Biochemist: The target is the SirB1 N-terminal domain-containing protein from Actinomycetota.

Target sequence: MSECMRSEVHGAKSSGSTIRRVGSSTRDSAWAKRRFLDEVSAGGDIALDELAILLPAAIGAVREVDLVGGLTRLDEMAVRVEIPTFAGVCRALFSADFGLRGHRDDYYDPNNSFIETVLDTGRGIPISLSVIAIEVGRRVGVDIVGVGMPGHFLIAERPDTGIIPELFADPFHGDALLDRRGCADLFARLLGAAQQFDVRFLAVTPPMSIVERMLNNLKAIYLRNGDLARLRGVMSLRAAFPGLGRAESDEFRRLMAPFN

Starting nanobody, numbered sequentially along its chain: EVQLLESGGGEVQPGGSLRLSCAASGFTFSRNAMSWYRQAPGKQREWVSTIFPAGPTKYAESVKGRFTISRDNAKNTLYLQMSSLRAEDTAVYYCATIVQRSTYWESTLTIYWGQGTLVTVKP

Backbone model:
């Protein structure tokens, strides 16, 4: 049942060069936005890898995207996983072959949210690192899920029953495995002893909620940085999510009023 | 509903070639890794090869250089081109895939198997 293989080397530098050739596989920002919105609206299975790859182009942070190229990078990482278990994926990604880890020093850099940039630099934020693990896991048959703990984002092995896992990892801090008590200890360190932990904070976060949280993070970053064009891009994508459309439109009008 | 249907098995002389096909339906073929497994009489099922959604491939050491996995996303079909066949390649060959189903509120990851096609390499 195992298709594991150690992943070495690659990762990097295949640079946004012009050599990707026969019939360009790159598409512009308008296409990326349309594809993103179509995926969110379709009501079918969520392609988390595609949404995450499209994201920077879809909000206008880059001029173009190579969706097939981004998917190929994730596939190449999956080729390099030697042991298709939760621990094996975590070791391959966050320790041995790829060494992905948290980027603590540049908290407001939106690039840490873009998974191809994370692959280029080796550094990301909890949620972008988690998306990479989920999608490499899916490729090798390891059912890795996201966990949106308040103040942080974790990954876990899908529980056999219910919605609260037993085995977790924190990609931001490495490949060490945590049980529920380890997560509670982490919560206390991050949010302080006065905040009350609830085991329900460790419930599985489904793919659409992961994407929404990525957009929330970017919205906060662009608001703080004063990048109104990217903020508009993020808010236009958020408006396609259930229950957000009208509120998002009203908020954007209020934000732009001082500039009219 | 996910369905996988293998074909192309048969008898062949040592050193010969066969091409297996797997017709797939009930899921988004282009988004999923597709695999071949095999089971020789009296043995456990073993992994043979995988092709990932964007095209990268991986092979068991015992078949590397002799077998080629490929896919045609327009036809929803997986292939295995087998050459330089040996007696030890005699087995029932299975197509397999791992499908994620995601609704807005939940997701699952399930492995699906075809019914198999027999390959016999005669001494």
């Amino acid at each position: 049942m195992s298709e594991c293989m150690r992943s070495e080397v690659h990762g990097a530098k295949s640079s946004g060069s012009t050599i990707r050739r026969v019939g360009s596989s790159t598409r512009d920002s308008a296409w990326a936005k349309r594809r993103f919105l179509d995926e969110v609206s379709a009501g079918g299975d969520i392609a988390l890898d595609e949404l995450a790859i499209l994201l920077p182009a879809a909000i206008g942070a880059v001029r173009e995207v190579d969706l097939v190229g981004g998917l190929t990078r994730l596939d190449e990482m999956a080729v390099r996983v030697e042991i298709p278990t939760f621990a094996g994926v975590c070791r391959a990604l966050f320790s041995a072959d790829f060494g992905l880890r948290g980027h603590r020093d540049d908290y407001y850099d939106p690039n840490n949210s873009f998974i191809e940039t994370v692959l280029d630099t080796g550094r990301g934020i909890p949620i972008s690192l988690s998306v990479i693990a989920i999608e490499v896991g899916r490729r090798v048959g390891v059912d890795i899920v996201g966990v949106g703990m308040p103040g942080h984002f974790l990954i876990a092995e899908r529980p056999d029953t219910g919605i609260i896992p037993e085995l977790f990892a924190d990609p931001f801090h490495g490949d060490a495995l945590l049980d529920r008590r380890g997560c509670a200890d982490l919560f206390a360190r991050l949010l302080g002893a006065a905040q009350q932990f609830d085991v329900r904070f460790l419930a599985v976060t489904p793919p659409m909620s992961i994407v929404e949280r990525m957009l929330n993070n970017l919205k906060a970053i662009y608001l703080r940085n004063g990048d109104l064009a990217r903020l508009r891009g993020v808010m236009s994508l958020r408006a396609a999510f259930p229950g957000l459309g009208r509120a998002e439109s009203d908020e954007f009008r209020r934000l732009m009023a001082p500039f009219n | 509903e996910v369905q996988l249907l293998e074909s192309g098995g048969g008898e062949v002389q040592p050193g010969g070639s066969l091409r297996l096909s797997c017709a797939a339906s009930g899921f988004t073929f282009s988004r999923n890794a597709m695999s071949w497994y095999r089971q020789a009489p009296g043995k456990q099922r073993e992994w043979v090869s995988t092709i990932f959604p964007a095209g990268p491939t991986k092979y068991a050491e015992s078949v590397k250089g002799r077998f080629t996995i490929s896919r045609d996303n327009a036809k929803n079909t997986l292939y295995l081109q087998m050459s330089s066949l040996r007696a030890e390649d005699t087995a029932v060959y299975y197509c397999a895939t791992i499908v994620q189903r995601s609704t807005y509120w939940e997701s699952t990851l399930t492995i699906y198997w075809g019914q198999g096609t027999l390959v016999t390499v005669k001494p």

All structures and binding outcomes here are computed predictions, not measurements.

Round one makes Asn32→Gly and Tyr104→Phe. Is this variant going to bind the target worse?

Structural biologist: Yes, it is predicted to be worse, so the start remains the running best. In CDR1, Gly32 gives up a faint contact with target Arg138. In CDR3, Phe104 lies against target Met208 and Pro242, as tyrosine does. The binder shifts, and its Arg31 trades a salt bridge with target Glu39 for one with Asp49. Neither mutation can be blamed alone.

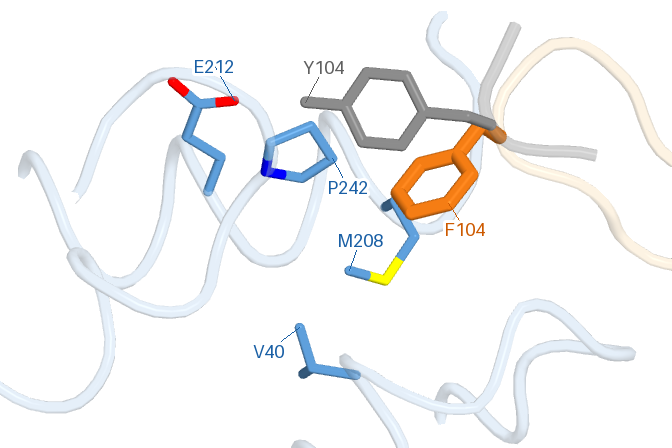
Tyr104→Phe, with the old side chain gray, the new one orange and target residues, including Met208 and Pro242, blue. The close-ups each come from a single predicted structure, whose polar contacts are dashed; only those that persist from model to model count as bonds in the text.

Biochemist: For round two, estimate whether Asn32→Tyr with Ala54→Gln improves, impairs or maintains predicted binding.

Structural biologist: Predicted binding improves, and both mutations carry forward. In CDR2, Gln54 keeps alanine's contacts with target Leu71 and Thr72 and the backbone hydrogen bond to Asp75, and now also rests against Asp75. Tyr32 only grazes target Asp45 and Arg138. The pose moves, bringing binder Phe52 against target Val140. Fuller coverage of the target's helices may explain the gain.

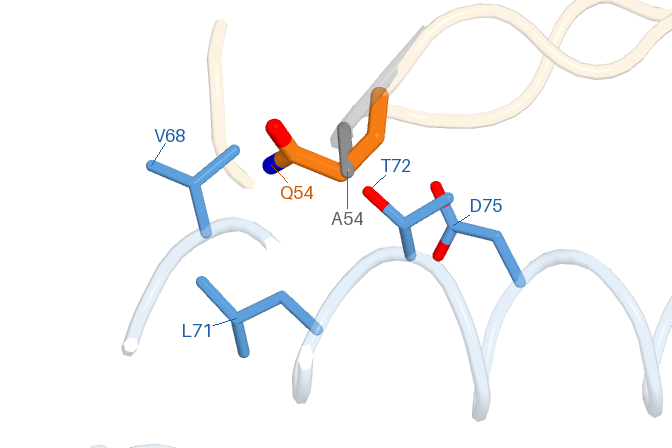
Ala54→Gln beside target Val68, Leu71, Thr72 and Asp75.

Biochemist: Round three, true or false: Tyr104→Asp with Ser107→Glu strengthens predicted binding.

Structural biologist: False; predicted binding gets far weaker. In the running best, Tyr104 touches target Met208 and Ser107 hydrogen-bonds to target Arg158. Aspartate would be a poor partner for methionine, but the variant cannot be placed reliably, so the cause is uncertain.

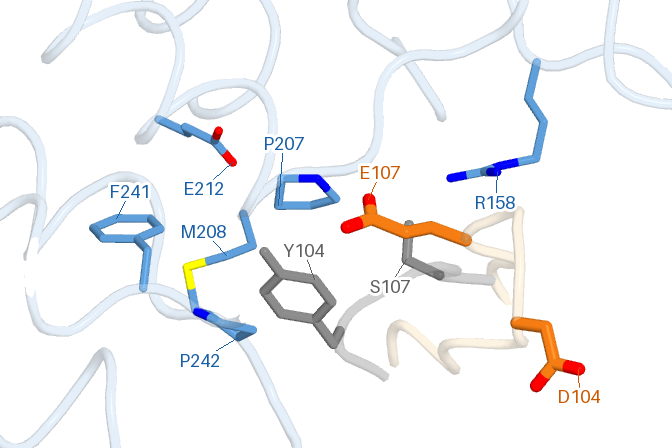
Tyr104→Asp and Ser107→Glu, overlaid on the earlier pose near target Arg158 and Met208.

Biochemist: Is round four's variant, Phe52→Glu with Gln54→Ser, going to bind worse?

Structural biologist: Yes, far worse by prediction, with no dependable pose. Binder Phe52 covers target Asp75, Ala78, Val79, Arg139 and Val140. Glutamate would bring charge to this partly nonpolar patch, while serine would offer less surface than Gln54. Either could hurt.

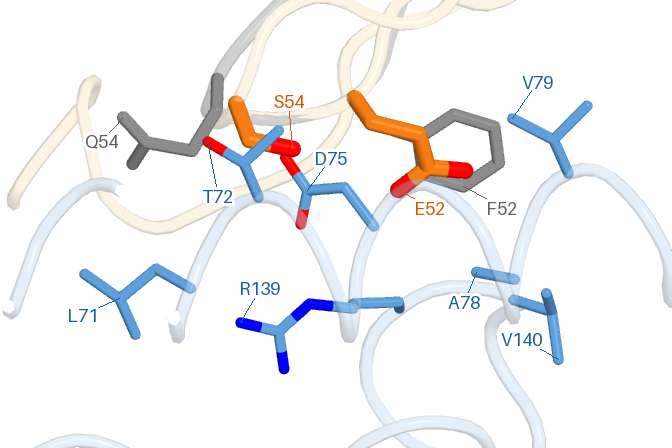
Phe52→Glu and Gln54→Ser, overlaid on the earlier pose near target Leu71, Asp75 and Val79.

Biochemist: Round five is Gln100→Arg alone. Is it expected to improve, impair or maintain binding?

Structural biologist: It is expected to improve binding greatly, and becomes the running best. This CDR3 residue still lies against target Arg138, but now forms a salt bridge with target Glu135. As the pose adjusts, binder Arg31 regains its bridge to target Glu39 in place of Asp49. The new pairings apparently outweigh the repulsion between neighboring arginines.

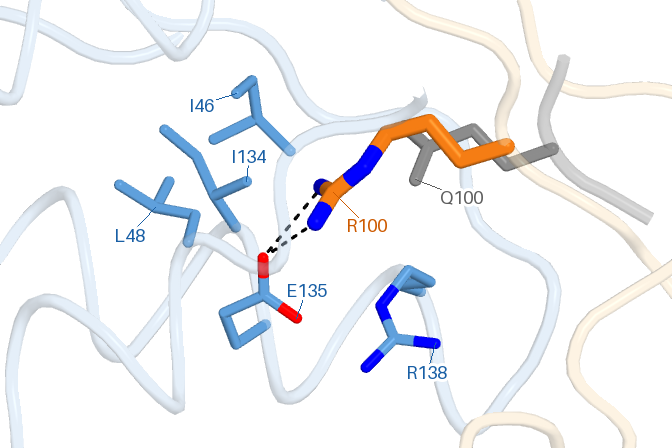
Gln100→Arg beside target Glu135 and Arg138.

Biochemist: Round six, true or false: Gly55→Leu with Thr108→Leu is predicted to strengthen binding.

Structural biologist: False; computed binding is far weaker. Binder Gly55, in CDR2, only brushes target Asp75, and Thr108, in CDR3, does the same to target Arg158. Leucines may be too bulky or greasy beside these charges, though there is no trustworthy pose to show it.

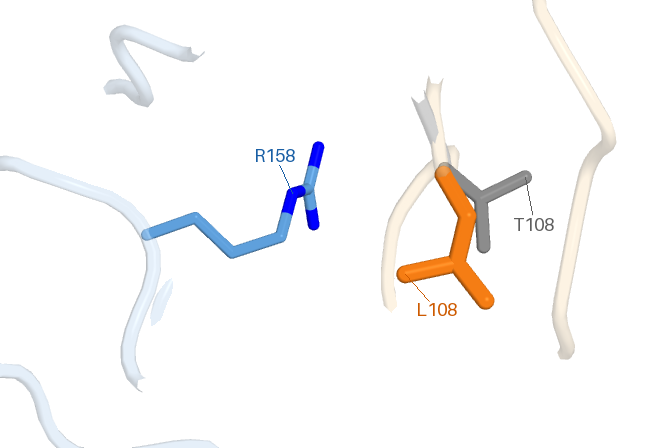
Thr108→Leu, overlaid on the earlier pose beside target Arg158.

Biochemist: Round seven brings Gln54→Ala and Arg100→Tyr. Will that bind worse?

Structural biologist: Yes, it is predicted to be far worse, and its placement is uncertain. Alanine shortens the side chain lying along target Leu71, Thr72 and Asp75, and tyrosine cannot replace Arg100's salt bridge to target Glu135. Their effects cannot be separated here.

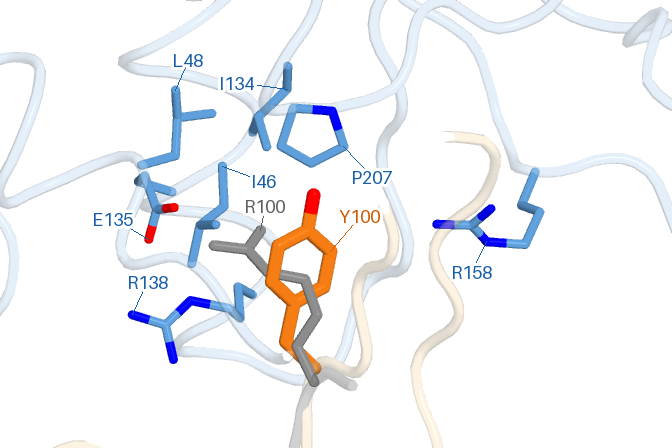
Arg100→Tyr near target Glu135, Arg138 and Arg158.

Biochemist: For round eight, estimate the effect of Gly55→Tyr.

Structural biologist: It is expected to impair binding severely, leaving no convincing pose. Glycine's marginal contact with target Asp75 doesn't explain that. I infer that CDR2 needs either the space or the backbone conformations that glycine allows.

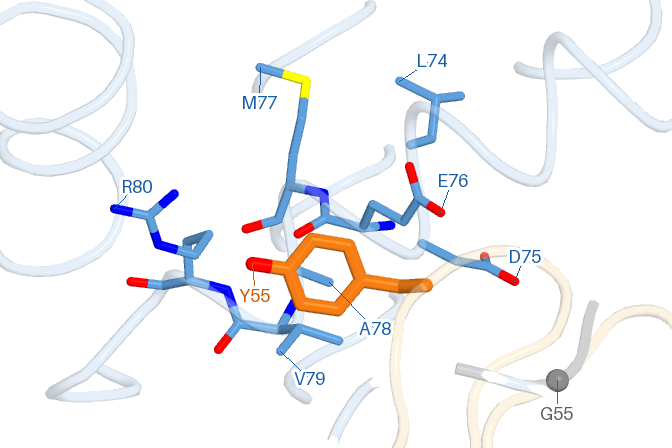
Gly55→Tyr, overlaid on the earlier pose near target Asp75, Glu76 and Val79.

Biochemist: Round nine, true or false: Arg100→Gln with Thr103→Met strengthens predicted binding.

Structural biologist: False; modelled binding gets much weaker. Gln100 loses the bridge to target Glu135 and only skims Arg138, while Met103 loses threonine's light contacts with target Pro206 and Met208. The binder shifts, breaking its Arg31 bridge to target Glu39. This fits a reversal of round five, though Met103 may contribute.

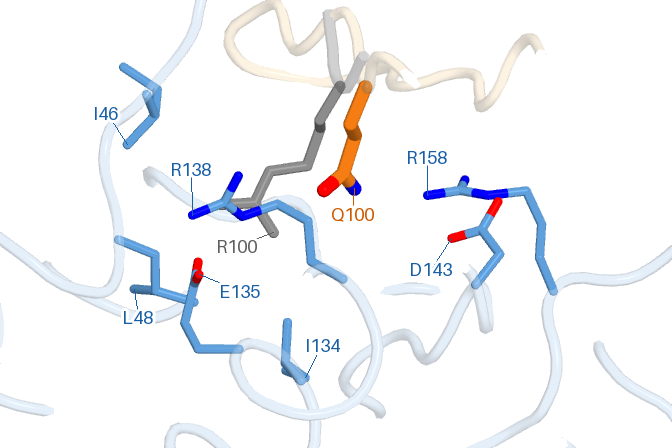
Arg100→Gln near target Glu135, Arg138 and Asp143.

Biochemist: Is round ten's Arg101→Glu variant going to bind worse?

Structural biologist: Yes, far worse in the prediction. Arg101, in CDR3, forms a salt bridge with Asp45 in a target loop, whereas glutamate finds no lasting partner, plausibly because the two acids repel. The shifted pose adds contacts, including a hydrogen bond from binder Tyr32 to that aspartate, but they don't compensate.

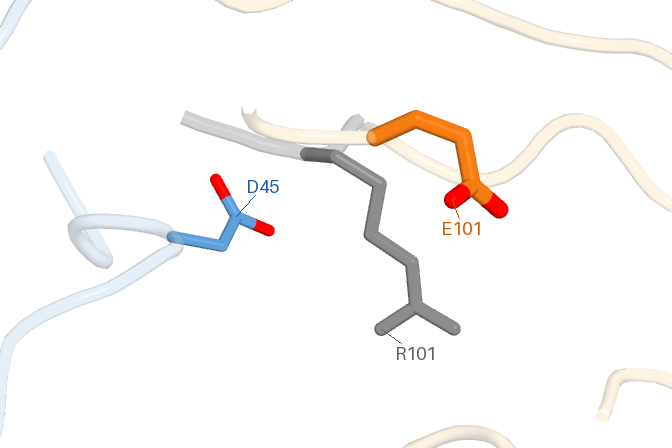
Arg101→Glu beside target Asp45.

Biochemist: In round eleven, does Phe52→Tyr with Arg100→Gln improve, impair or maintain modelled binding?

Structural biologist: It is predicted to impair binding greatly, and no reliable pose emerges. Glutamine cannot form the salt bridge to target Glu135. Yet round two's design has a defined pose and differs from this one only by having Phe52. That suggests the patch around target Val79 and Val140 tolerates the added hydroxyl poorly.

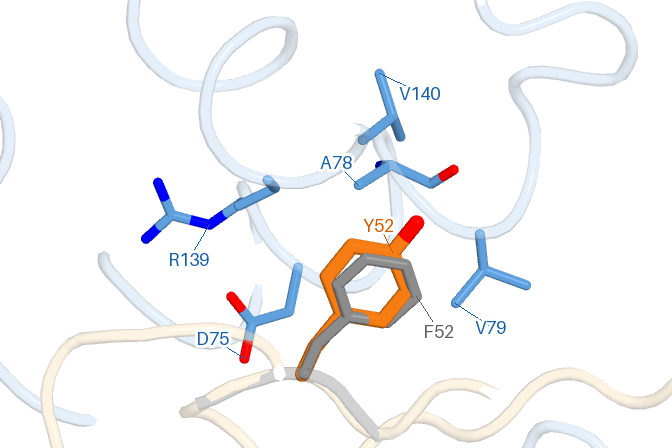
Phe52→Tyr, overlaid on the earlier pose near target Ala78, Val79 and Val140.

Biochemist: Round twelve, true or false: Arg100→Phe with Leu109→Glu strengthens computed binding.

Structural biologist: False; expect far weaker binding. Phe100 lies against target Arg138 and the Gly141 to Asp143 loop, but the Glu135 bridge is gone. Leu109, in CDR3, rests on target Asp143, whereas Glu109, perhaps repelled, only grazes Gly141. The binder moves, and its Arg31 and Arg101 lose their bridges to target Glu39 and Asp45, respectively.

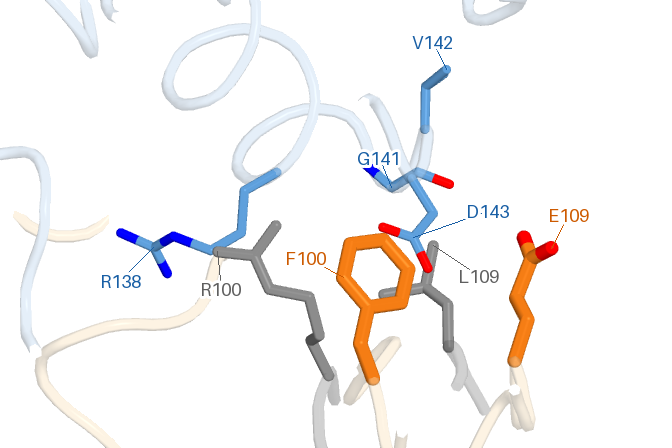
Arg100→Phe and Leu109→Glu near target Arg138, Gly141 and Asp143, with the old binder overlaid on the new pose.

Biochemist: Round thirteen makes Gly55→Lys and Tyr104→Leu. Is binding going to be worse?

Structural biologist: Yes, predicted binding is far worse. Lys55 only brushes target Asp75, forming no salt bridge, and Leu104 loses tyrosine's hold on target Met208 and Pro242. In the altered pose, binder Arg31 loses its bridges to target Glu39 and Glu50, so some of the cost may arise away from the mutations.

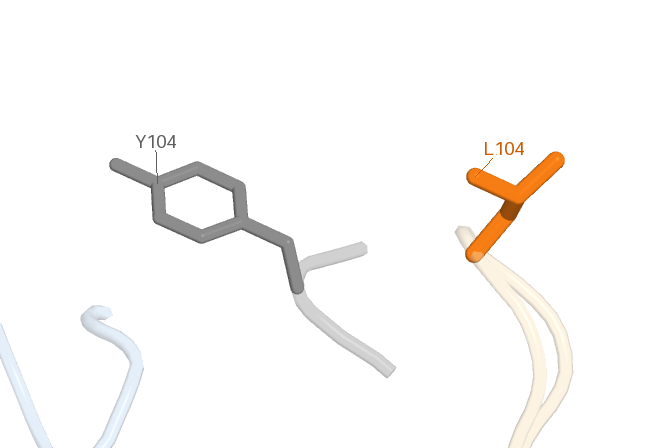
Tyr104→Leu, with the old binder overlaid on the new pose and no target residue close enough to draw.

Biochemist: For round fourteen, estimate the effect of Pro53→Leu with Tyr104→Arg.

Structural biologist: Binding is predicted to improve, making this the running best. In CDR2, Pro53 hardly reaches target Asp75, but Leu53 makes a backbone hydrogen bond to it and leans on target Arg139. Replacing proline frees a backbone NH, which may explain that bond. Arg104 loses the contacts with target Met208 and Pro242. Elsewhere, binder Tyr32 hydrogen-bonds to target Asp45, Gln54 reaches target Val68, and Arg100 leaves target Glu135 and lies against Asp45. The contacts point toward Leu53, but neither mutation appears alone.

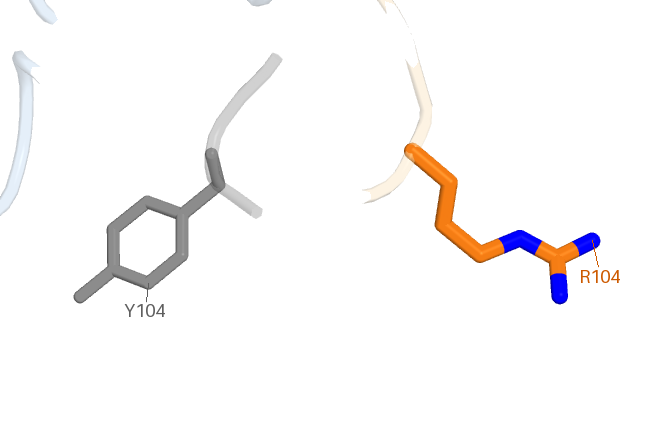
Tyr104→Arg, with the old binder overlaid on the new pose and no target residue near enough to show.

Biochemist: Round fifteen, true or false: Ala33→Val with Phe52→Leu is expected to strengthen binding.

Structural biologist: False; computed binding gets far weaker. In CDR1, Val33 sits more firmly against target Arg139 than alanine does. Leu52, however, keeps only target Asp75 and Val79, losing Ala78, Arg139 and Val140. Leucine seems too small to span the ring's patch, though valine may share the blame.

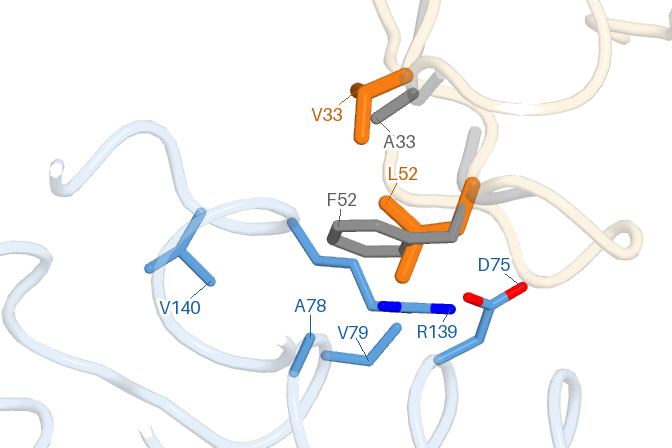
Phe52→Leu and Ala33→Val near target Asp75, Val79, Arg139 and Val140.

Biochemist: Which design is best overall?

Structural biologist: Round fourteen's, which has a confidently modelled interface and is predicted to bind far better than the start. It carries Asn32→Tyr, Pro53→Leu, Ala54→Gln, Gln100→Arg and Tyr104→Arg.

Its sequence is: EVQLLESGGGEVQPGGSLRLSCAASGFTFSRYAMSWYRQAPGKQREWVSTIFLQGPTKYAESVKGRFTISRDNAKNTLYLQMSSLRAEDTAVYYCATIVRRSTRWESTLTIYWGQGTLVTVKP

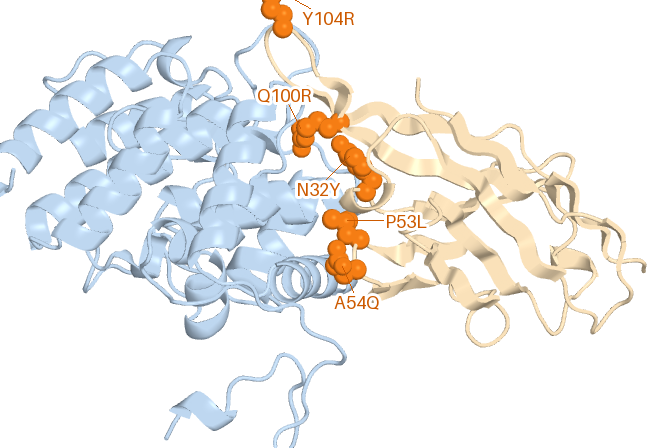
The final complex, with the target pale blue, the binder pale orange and side chains that differ from the start as orange spheres.

Biochemist: So what does this target want from a binder?

Structural biologist: The predictions favor a CDR2 fitted closely to the target's helices: phenylalanine at 52 over target Val79 and Val140, Leu53 and Gln54 making backbone hydrogen bonds to target Asp75, and glycine at 55.

They also favor arginines facing the target's acids. Binder Arg31 pairs with target Glu39 and Glu50. Arg100 is the only gain traced to a single mutation, although its salt bridge in the final design is to target Asp143 rather than Glu135. Nearby, binder Leu109 covers target Gly141 and Asp143, while contact from binder position 104 appears dispensable.

The predictions argue against bulk at binder position 55, an acid at 101, and swapping Phe52 for something smaller or more polar. With less certainty, because those mutations come paired, they also disfavor an acid at 109 and an aromatic ring in place of Arg100.